# Mutations in a minibinder designed against a DUF4149 domain-containing protein

A surface made largely of leucine, alanine, glycine and aromatic rings offers a binder plenty of nonpolar area to cover, but few polar groups with which to fix its position. This was the problem posed by a mostly helical site on a DUF4149 domain-containing protein from Pleosporomycetidae, where only occasional charged or hydroxyl-bearing side chains interrupted the hydrophobic face. Every structure and outcome described here was computed, and no binding was tested experimentally.

Target sequence, which may be one domain of the protein: MPPPSPLPSLFLAEALLKVAGGAYFLLSPTTILTLTSTPPFPASARMLIQHLGSQTLAFSVPLFLAARSTPRAVASRRIVYWAVLAREGFLMGTLLWQIWGFDGGREGEFTREGLWRWVAELAPFVVGRVWVLGWRGEWFE

Starting binder sequence: KKKKKKELKKKIKKFFKDLADFMLDEVGDPDPETVRVVEAALEIIDAAFSNDDDDDDDFLFFLFL

Computed backbone of the complex, before any changes:
Amino acid sequence: MPPPSPLPSLFLAEALLKVAGGAYFLLSPTTILTLTSTPPFPASARMLIQHLGSQTLAFSVPLFLAARSTPRAVASRRIVYWAVLAREGFLMGTLLWQIWGFDGGREGEFTREGLWRWVAELAPFVVGRVWVLGWRGEWFE
Amino acid sequence: KKKKKKELKKKIKKFFKDLADFMLDEVGDPDPETVRVVEAALEIIDAAFSNDDDDDDDFLFFLFL
């Protein structure tokens, strides 16, 4: 009997965390900006953080749906994994591009430290997604 | 002021506990390991929303994205 896949547990945990993170960005965007950016913060910066939070909430939905044990849900897990990898990978790539072009402390811009912090938080997930897709394909079955 | 913060923390904790219970119910028949992983996620969330200390650097491990 093959060992159970850890993906349902991970999908549920990730879905719950994304609801929390999305809600945090939506409800307290100024806190996020204070931790990552150079004040003062224009209203557009707060709105963009809130837009990112909304997008994060949206990704909680397919993670939750794919956590179920129905055949349709199980069949969707690989696609959901590619979707979250794509999001995380393009975001990390954009952050690295911004770090490369960083020329310092403009009003409302992320600090160099803020950009690196975000990269550091994304990198383990990107590496983990690639590892699962490349070397743990049996988890999707 | 202090009472207001405590009530907000309780509401946030309850909301995410109720959400987690809903998700576990919809998945159906969760094994004990899945329940433990979800409970660990709830503790992380509680820490993230309960940080009212001066120690902001420890809070900055983002749970997000």
């Amino acid at each position: 009997m093959p060992p159970p896949s850890p993906l349902p547990s991970l999908f549920l945990a990730e879905a719950l965390l994304k609801v929390a993170g999305g809600a945090y960005f939506l409800l307290s965007p100024t806190t996020i900006l204070t931790l990552t950016s150079t004040p003062p913060f224009p209203a557009s910066a707060r709105m963009l953080i809130q837009h990112l939070g909304s997008q994060t909430l949206a990704f909680s939905v397919p993670l939750f749906l794919a956590a179920r044990s129905t055949p349709r849900a199980v069949a969707s897990r690989r696609i959901v994994y590619w979707a979250v990898l794509a999001r995380e990978g393009f975001l990390m790539g954009t952050l690295l591009w911004q770090i490369w072009g960083f020329d310092g402390g403009r009003e409302g811009e992320f600090t160099r430290e803020g950009l690196w912090r975000w990269v550091a938080e994304l990198a383990p997930f990107v590496v983990g997604r690639v590892w699962v897709l490349g070397w743990r394909g049996e988890w999707f079955e | 002021k202090k009472k207001k913060k405590k009530e907000l923390k309780k509401k946030i904790k309850k909301f995410f506990k109720d959400l987690a219970d809903f998700m576990l119910d919809e998945v159906g028949d969760p094994d004990p390991e899945t329940v433990r992983v979800v409970e660990a996620a709830l503790e992380i969330i509680d820490a993230a929303f309960s940080n009212d200390d001066d120690d902001d650097d420890d809070f900055l491990f983002f749970l997000f994205l």

The 65-residue binder had two helices and a C-terminal loop, or tail, in which a run of aspartates led into phenylalanines and leucines. In the starting model, helix 1 covered target L16, V19 and F64, and helix 2 ran from target S9 past L17 to Y24. The tail reached target K18, G21, Y24, F25 and E121. Each trial introduced one or more mutations into the running best, which was initially the starting design, and was compared with it. Mutations always refer to the binder.

## The helical face and the tail

Trial 1 combined A20W, F49Y and F64M, and came out far behind in the prediction. Binder A20 had rested against target L16, binder F49 against target A20 and Y24, and binder F64 against target G21, Y24 and F25. The variant could not be placed reliably on the target, so its contacts were unknown. Tryptophan may have been too large for a space occupied by alanine, but this trial could not separate the three mutations.

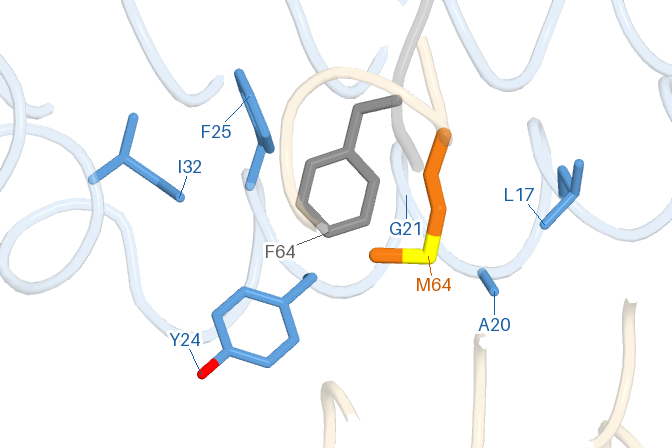
The F64M site near target G21, Y24 and F25, with the old side chain in gray, the new one in orange and target residues in blue. In every panel, a dashed line is a polar contact in that particular model; the text counts only contacts that most of the models share.

In trial 2, D55E left the prediction essentially level. Neither aspartate nor glutamate made a lasting contact with the target, although binder F61 now met target Y24. Adding a methylene while keeping the charge presumably mattered little at this distance from the interface, and the starting design was retained.

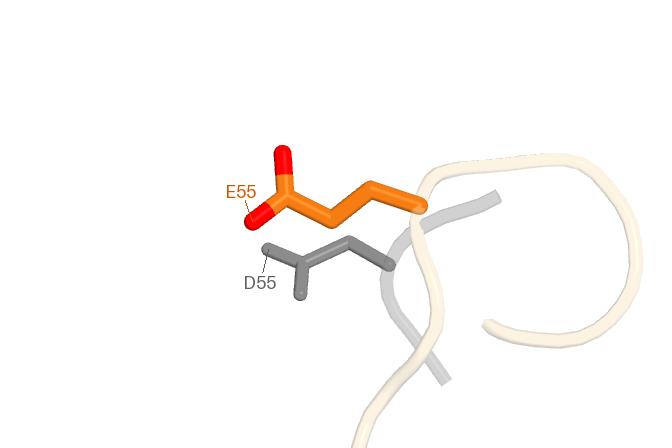
The D55E site, with no target residue near enough to be drawn.

Trial 3, with F61D, F64L and L65R, fell far behind and yielded no trustworthy binding geometry. Previously, binder F61 had grazed target E121, binder F64 had lain against target G21, Y24 and F25, and the backbone of binder L65 had hydrogen-bonded to target K18. Placing aspartate near a glutamate and arginine near a lysine could have caused repulsion, and the tail also lost much of its nonpolar surface. Neither explanation was tested separately.

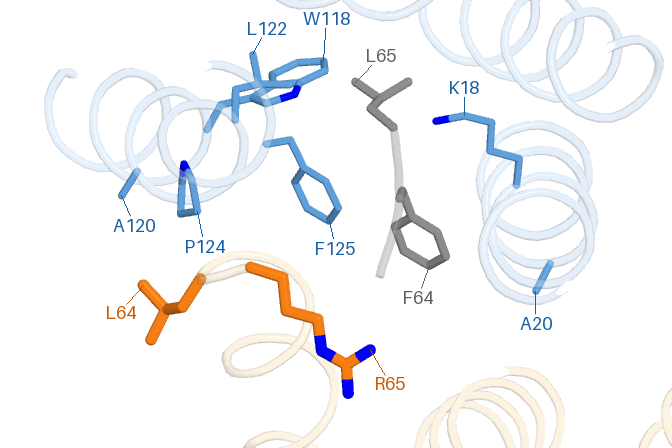
L65R and F64L, with the variant laid onto the earlier design's pose near target K18, A20, W118 and F125.

A48G, in trial 4, made no appreciable difference. Binder A48 in helix 2 had only brushed target Y24, and glycine kept no persistent contact. In the tail, binder L63 gained a backbone hydrogen bond to target E121, while binder F64 left target F25. The alanine methyl group apparently contributed little, and the mutation was not kept.

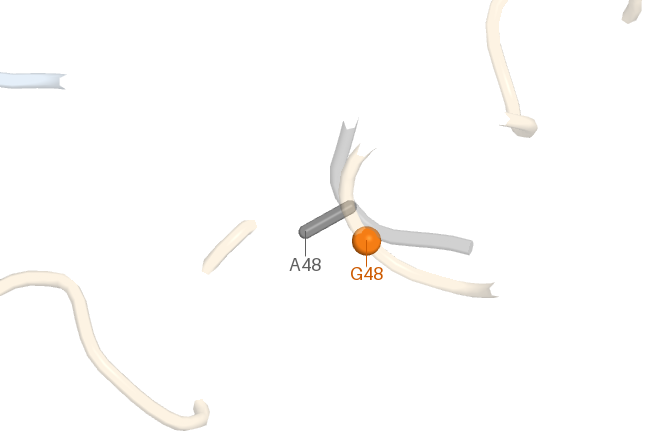
The A48G site, shown without target residues because none lies close enough.

Trial 5 made F64L alone and finished about even with the starting design. The binder's phenylalanine had covered target G21, Y24 and F25, whereas leucine made only glancing contact with target G21 and T56. The ring therefore seemed dispensable at this stage, and F64L by itself did not account for the result of trial 3. The running best was unchanged.

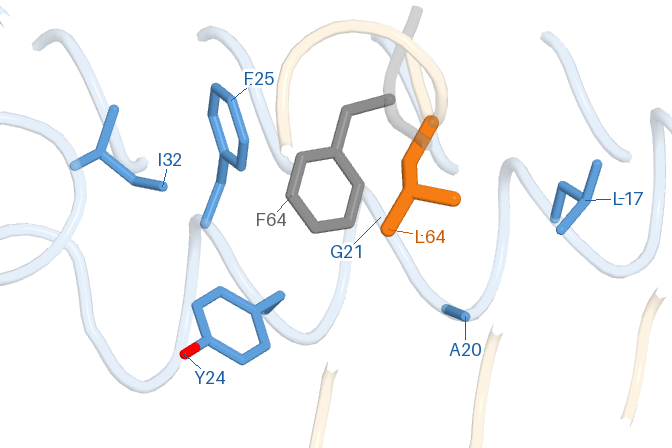
F64L beside target L17, G21, Y24 and F25.

## The end of helix 2 and the C-terminus

In trial 6, F49Y came out ahead in the prediction and became the running best. Tyrosine preserved the packing of the old ring against target A20 and Y24 and added hydrogen bonding to their backbone. Main-chain atoms can supply polar partners even where side chains are nonpolar, so the hydroxyl plausibly helped locate the end of helix 2.

The tail also shifted, bringing binder L60 to target E121, binder L63 to target F125 and binder F64 to target L17. Binder V38 lost target L12, and binder F64 lost target F25. In hindsight, the setback in trial 1 probably arose from A20W, F64M or the combination.

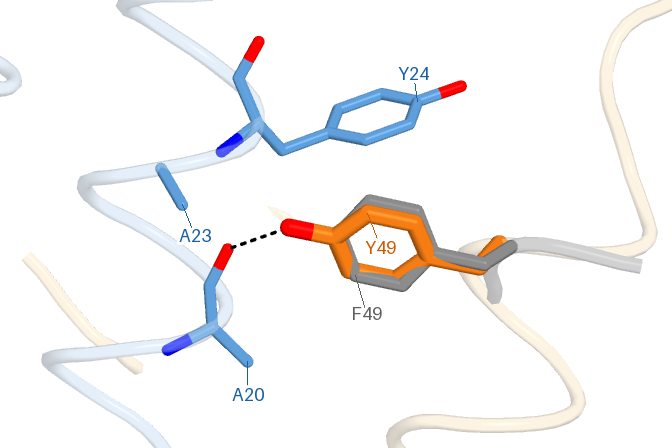
F49Y next to target A20, A23 and Y24.

Trial 7 introduced A48E, with no clear change in the prediction. Like alanine, glutamate only skimmed target Y24. Binder V38 regained target L12, and binder L60 lost target E121. Since both glycine and a charged residue were tolerated, position 48 probably lay at the margin of the interface. The mutation was not carried forward.

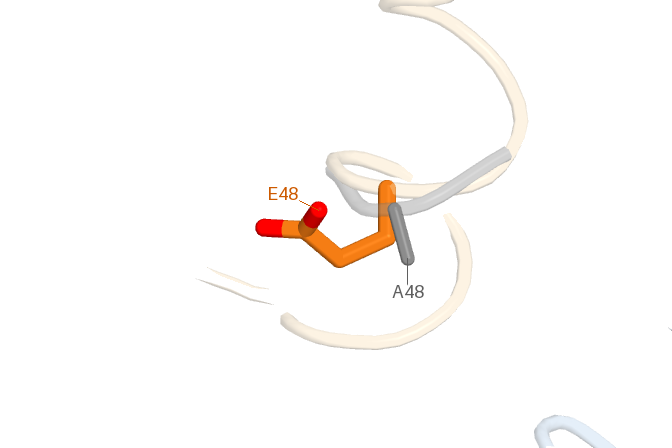
The A48E site, where no target residue is within drawing range.

D55E, L63A and L65Q together moved trial 8 ahead, and all three entered the running best. Binder position 55 still made no sustained contact. Binder A63 kept the packing of leucine against target E121 and F125 and added a backbone hydrogen bond to E121. Binder L65 had by then been lying against target F25, L52, T56 and W118, with backbone hydrogen bonds to target K18 and R87. Glutamine gave up L52 and K18, kept the rest, and formed hydrogen bonds to target T56 and the backbone of target G21.

Glutamine can pack through its methylenes while its amide bonds to polar groups, which may have suited this mixed pocket. Elsewhere, the backbone of binder D58 bonded to target R117, binder L60 exchanged target E121 for I32, and binder V38 met target L12. The earlier neutrality of D55E pointed to positions 63 and 65, but neither could be credited individually.

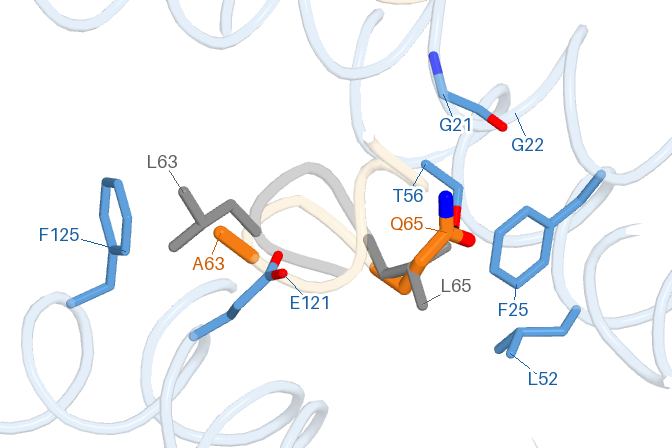
L65Q and L63A among target G21, F25, L52, T56, E121 and F125.

Trial 9 brought together A20I, T34V and Q65N and ended far behind, with no dependable placement on the target. Binder A20 had contacted target L16, binder T34 had contacted target S9, and binder Q65 had hydrogen-bonded to target G21, T56 and R87. Isoleucine added branched bulk, valine removed a hydroxyl beside a serine, and asparagine shortened the reach of the amide. Any of these could have contributed. As in trial 1, enlarging position 20 coincided with a large loss without being shown to cause it.

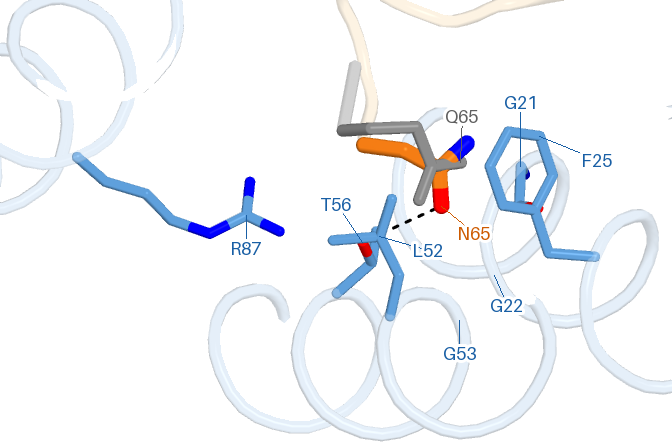
Q65N near target G21, F25, T56 and R87.

## The hydrophobic stretch of the tail

With F59N, trial 10 came out behind. Binder F59 had touched target R117 and E121 only lightly, and asparagine did the same while also grazing target L35. The clearer changes affected its neighbors: binder D58 lost its backbone hydrogen bond to target R117, and binder L60 moved from target I32 and L35 to E121. The phenylalanine may thus have supported the shape of the tail despite making little direct contact.

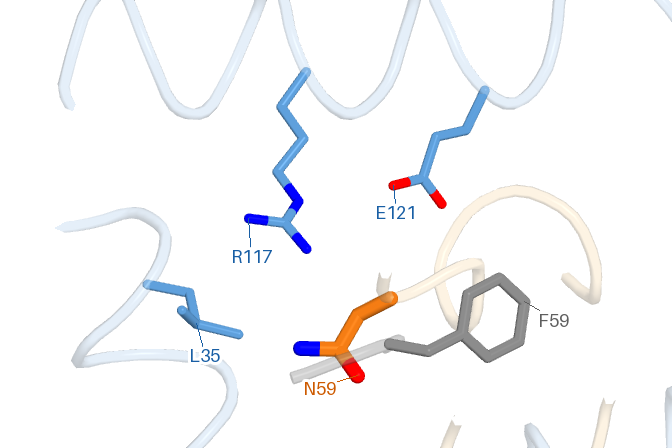
F59N close to target L35, R117 and E121.

Trial 11 comprised L60A, A63L and Q65N, and trailed the running best. Binder L60 had lain against target I32, L35 and R117, whereas alanine found no steady partner. Leucine at binder position 63 contacted target Y24 instead of E121 and F125. Binder N65 lacked the hydrogen bonds of glutamine to target G21, T56 and R87, and instead met target F125 and bonded through its backbone to target K18. Binder F61 also left target A20 and G21, and binder F64 left target F125. The tail appeared to have been rearranged, although no single mutation could be held responsible.

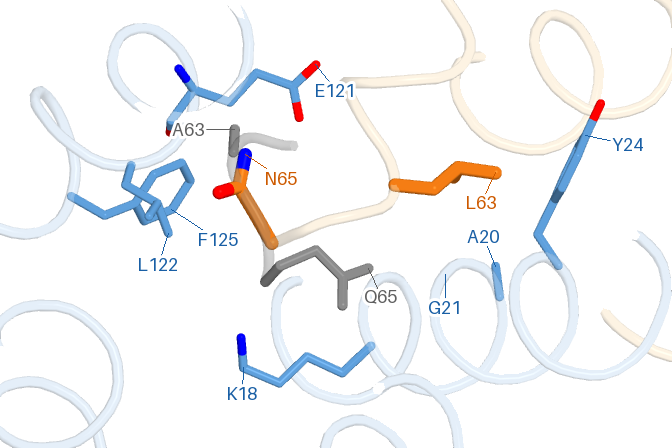
Q65N and A63L, with the old binder laid onto the new pose near target K18, G21, Y24, E121 and F125.

The combination of F59N, L60A and F61I put trial 12 behind in the prediction. Binder position 59 remained loosely associated with target R117 and E121, and binder A60 merely brushed target E121 in place of the leucine's packing on I32, L35 and R117. Binder F61 had spanned target A20, G21 and Y24, but isoleucine reached only Y24, and binder F64 lost target F125. A flat ring may cover small alanine and glycine residues better than a branched side chain does. However, F59N had been unfavorable alone, so the cost of F61I remained uncertain.

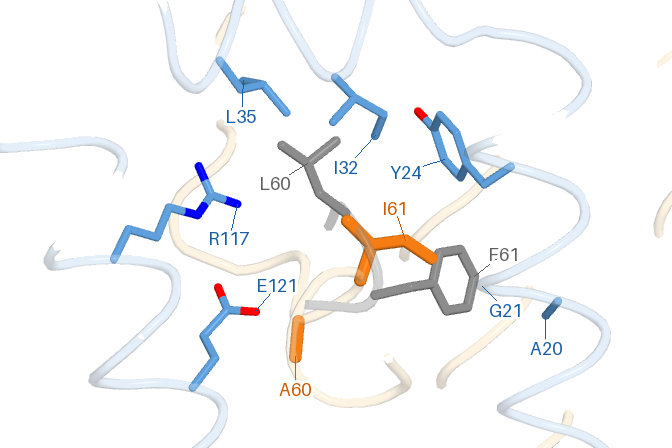
F61I and L60A near target A20, G21, Y24, I32, L35 and R117.

In trial 13, A63F roughly matched the running best and was not adopted. Alanine had contacted target E121 and F125, with a backbone hydrogen bond to E121, whereas phenylalanine lay against target G21 and Y24. Binder F61 gained target R117, binder F62 gained target F110, and binder L60 lost target I32, L35 and R117. The new packing may have offset the old, suggesting that position 63 did not strictly require a small residue.

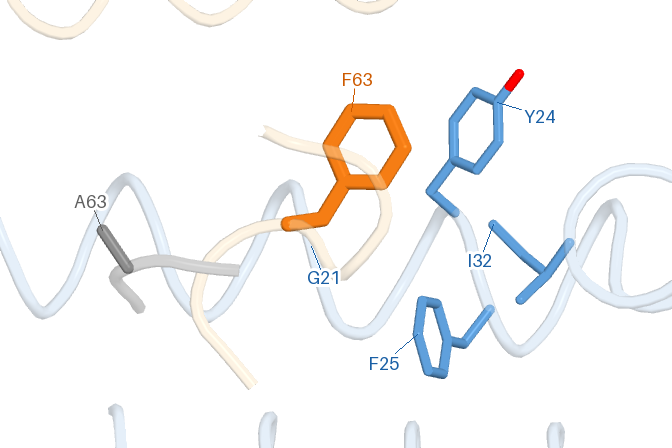
A63F, with the old binder laid onto the new pose beside target G21, Y24, F25 and I32.

## The helices and the middle of the tail

F16L, in helix 1, left trial 14 behind. The new leucine retained the phenylalanine's contacts with target V19 and A20 and added target L16, while binder I12 reached target L27. However, binder M23 lost target A15 and L16. The smaller side chain may have changed how helix 1 was seated, so that additional local contacts came at the expense of packing farther along it.

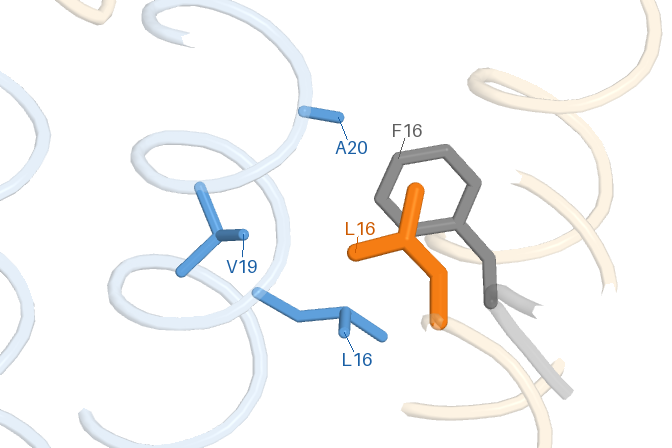
F16L facing target L16, V19 and A20.

Trial 15, carrying A41W, I45W and L60D, came out far behind, and its position on the target could not be resolved with confidence. Binder A41 had fitted against target A13 and L17, binder I45 against target L16, L17 and A20, and binder L60 against target I32, L35 and R117. Two tryptophans on one face of helix 2 could have prevented close approach, while aspartate put a charge beside a partly nonpolar patch. Their separate effects were unknown.

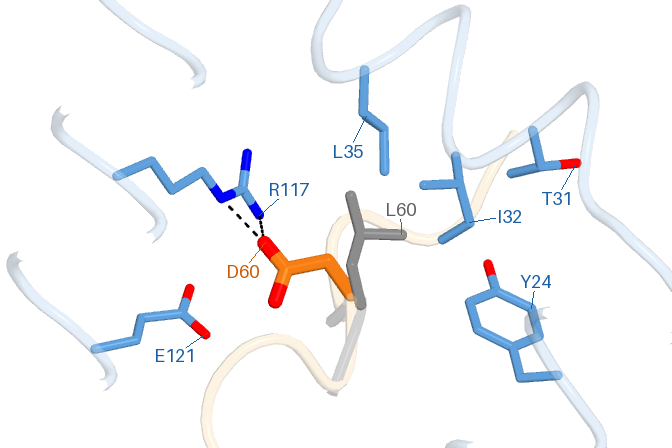
L60D in the vicinity of target I32, L35, R117 and E121.

Trial 16 made L60A alone, which came out ahead in the prediction and was kept. The leucine's packing against target I32, L35 and R117 gave way to light contact with those residues and with target Y24 and F25. These contacts did not explain the gain, though a small, uncharged side chain may have let the neighboring residues settle. The result suggested that the deficits in trials 11 and 12 came from the accompanying mutations, or from their combination with L60A.

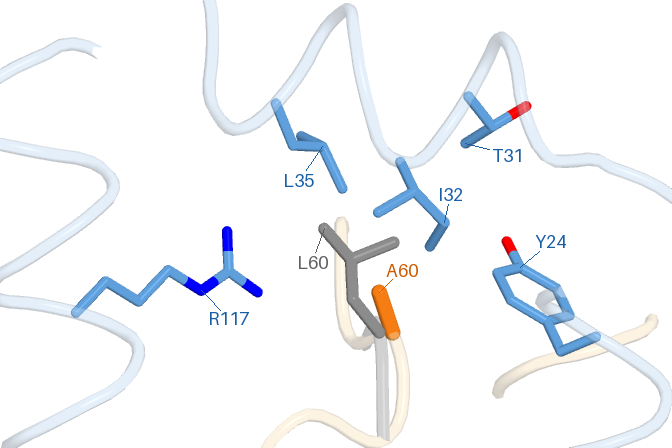
L60A near target Y24, T31, I32, L35 and R117.

## The complete interface

The design from trial 16 was the best overall and stood far ahead of the starting design in the prediction, with a confidently modelled interface. It carried F49Y, D55E, L60A, L63A and L65Q.

Final binder sequence: KKKKKKELKKKIKKFFKDLADFMLDEVGDPDPETVRVVEAALEIIDAAYSNDDDEDDDFAFFAFQ

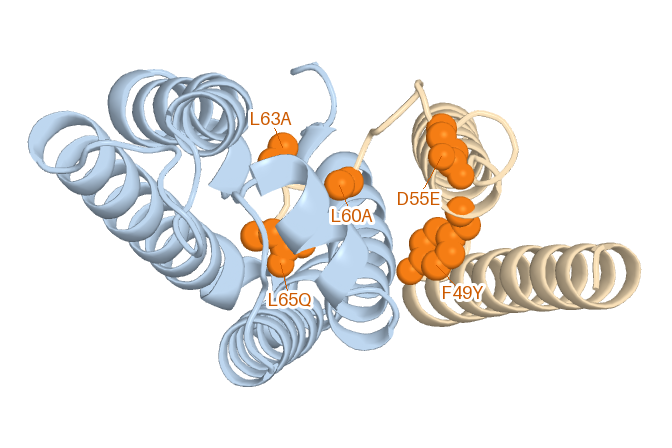
The whole final complex, with the target in pale blue, the binder in pale orange and side chains that differ from the start as orange spheres.

The predictions favored a close-fitting nonpolar face over target L12, L16, L17, V19, A20 and F64. Binder F16, L19, F22, M23 and V27 supplied it from helix 1, and binder V38, L42, I44 and I45 from helix 2, although most were never varied. Phenylalanine was preferred to leucine at binder position 16, and tyrosine to phenylalanine at 49, where it could both pack and bond to the target backbone. Binder positions 48 and 55 tolerated the substitutions tried.

In the tail, the favored arrangement placed binder F61 over target A20, G21 and Y24, binder F62 among target F25, I32, T36 and W118, and binder F64 against target L17 and F125. Polar contacts accompanied this packing: binder D58 formed a salt bridge with target R117, the backbones of binder F62 and A63 bonded to target E121, and binder Q65 reached target G21, T56 and R87. Alanine was preferred to leucine at binder position 60, while position 63 accepted either alanine or phenylalanine.

The predictions argued against replacing binder F59 with asparagine. With less certainty, because these changes were made only in combination, they also disfavored added bulk at binder positions 20, 41 and 45, charge at 60, 61 or 65, and shortening Q65 to asparagine.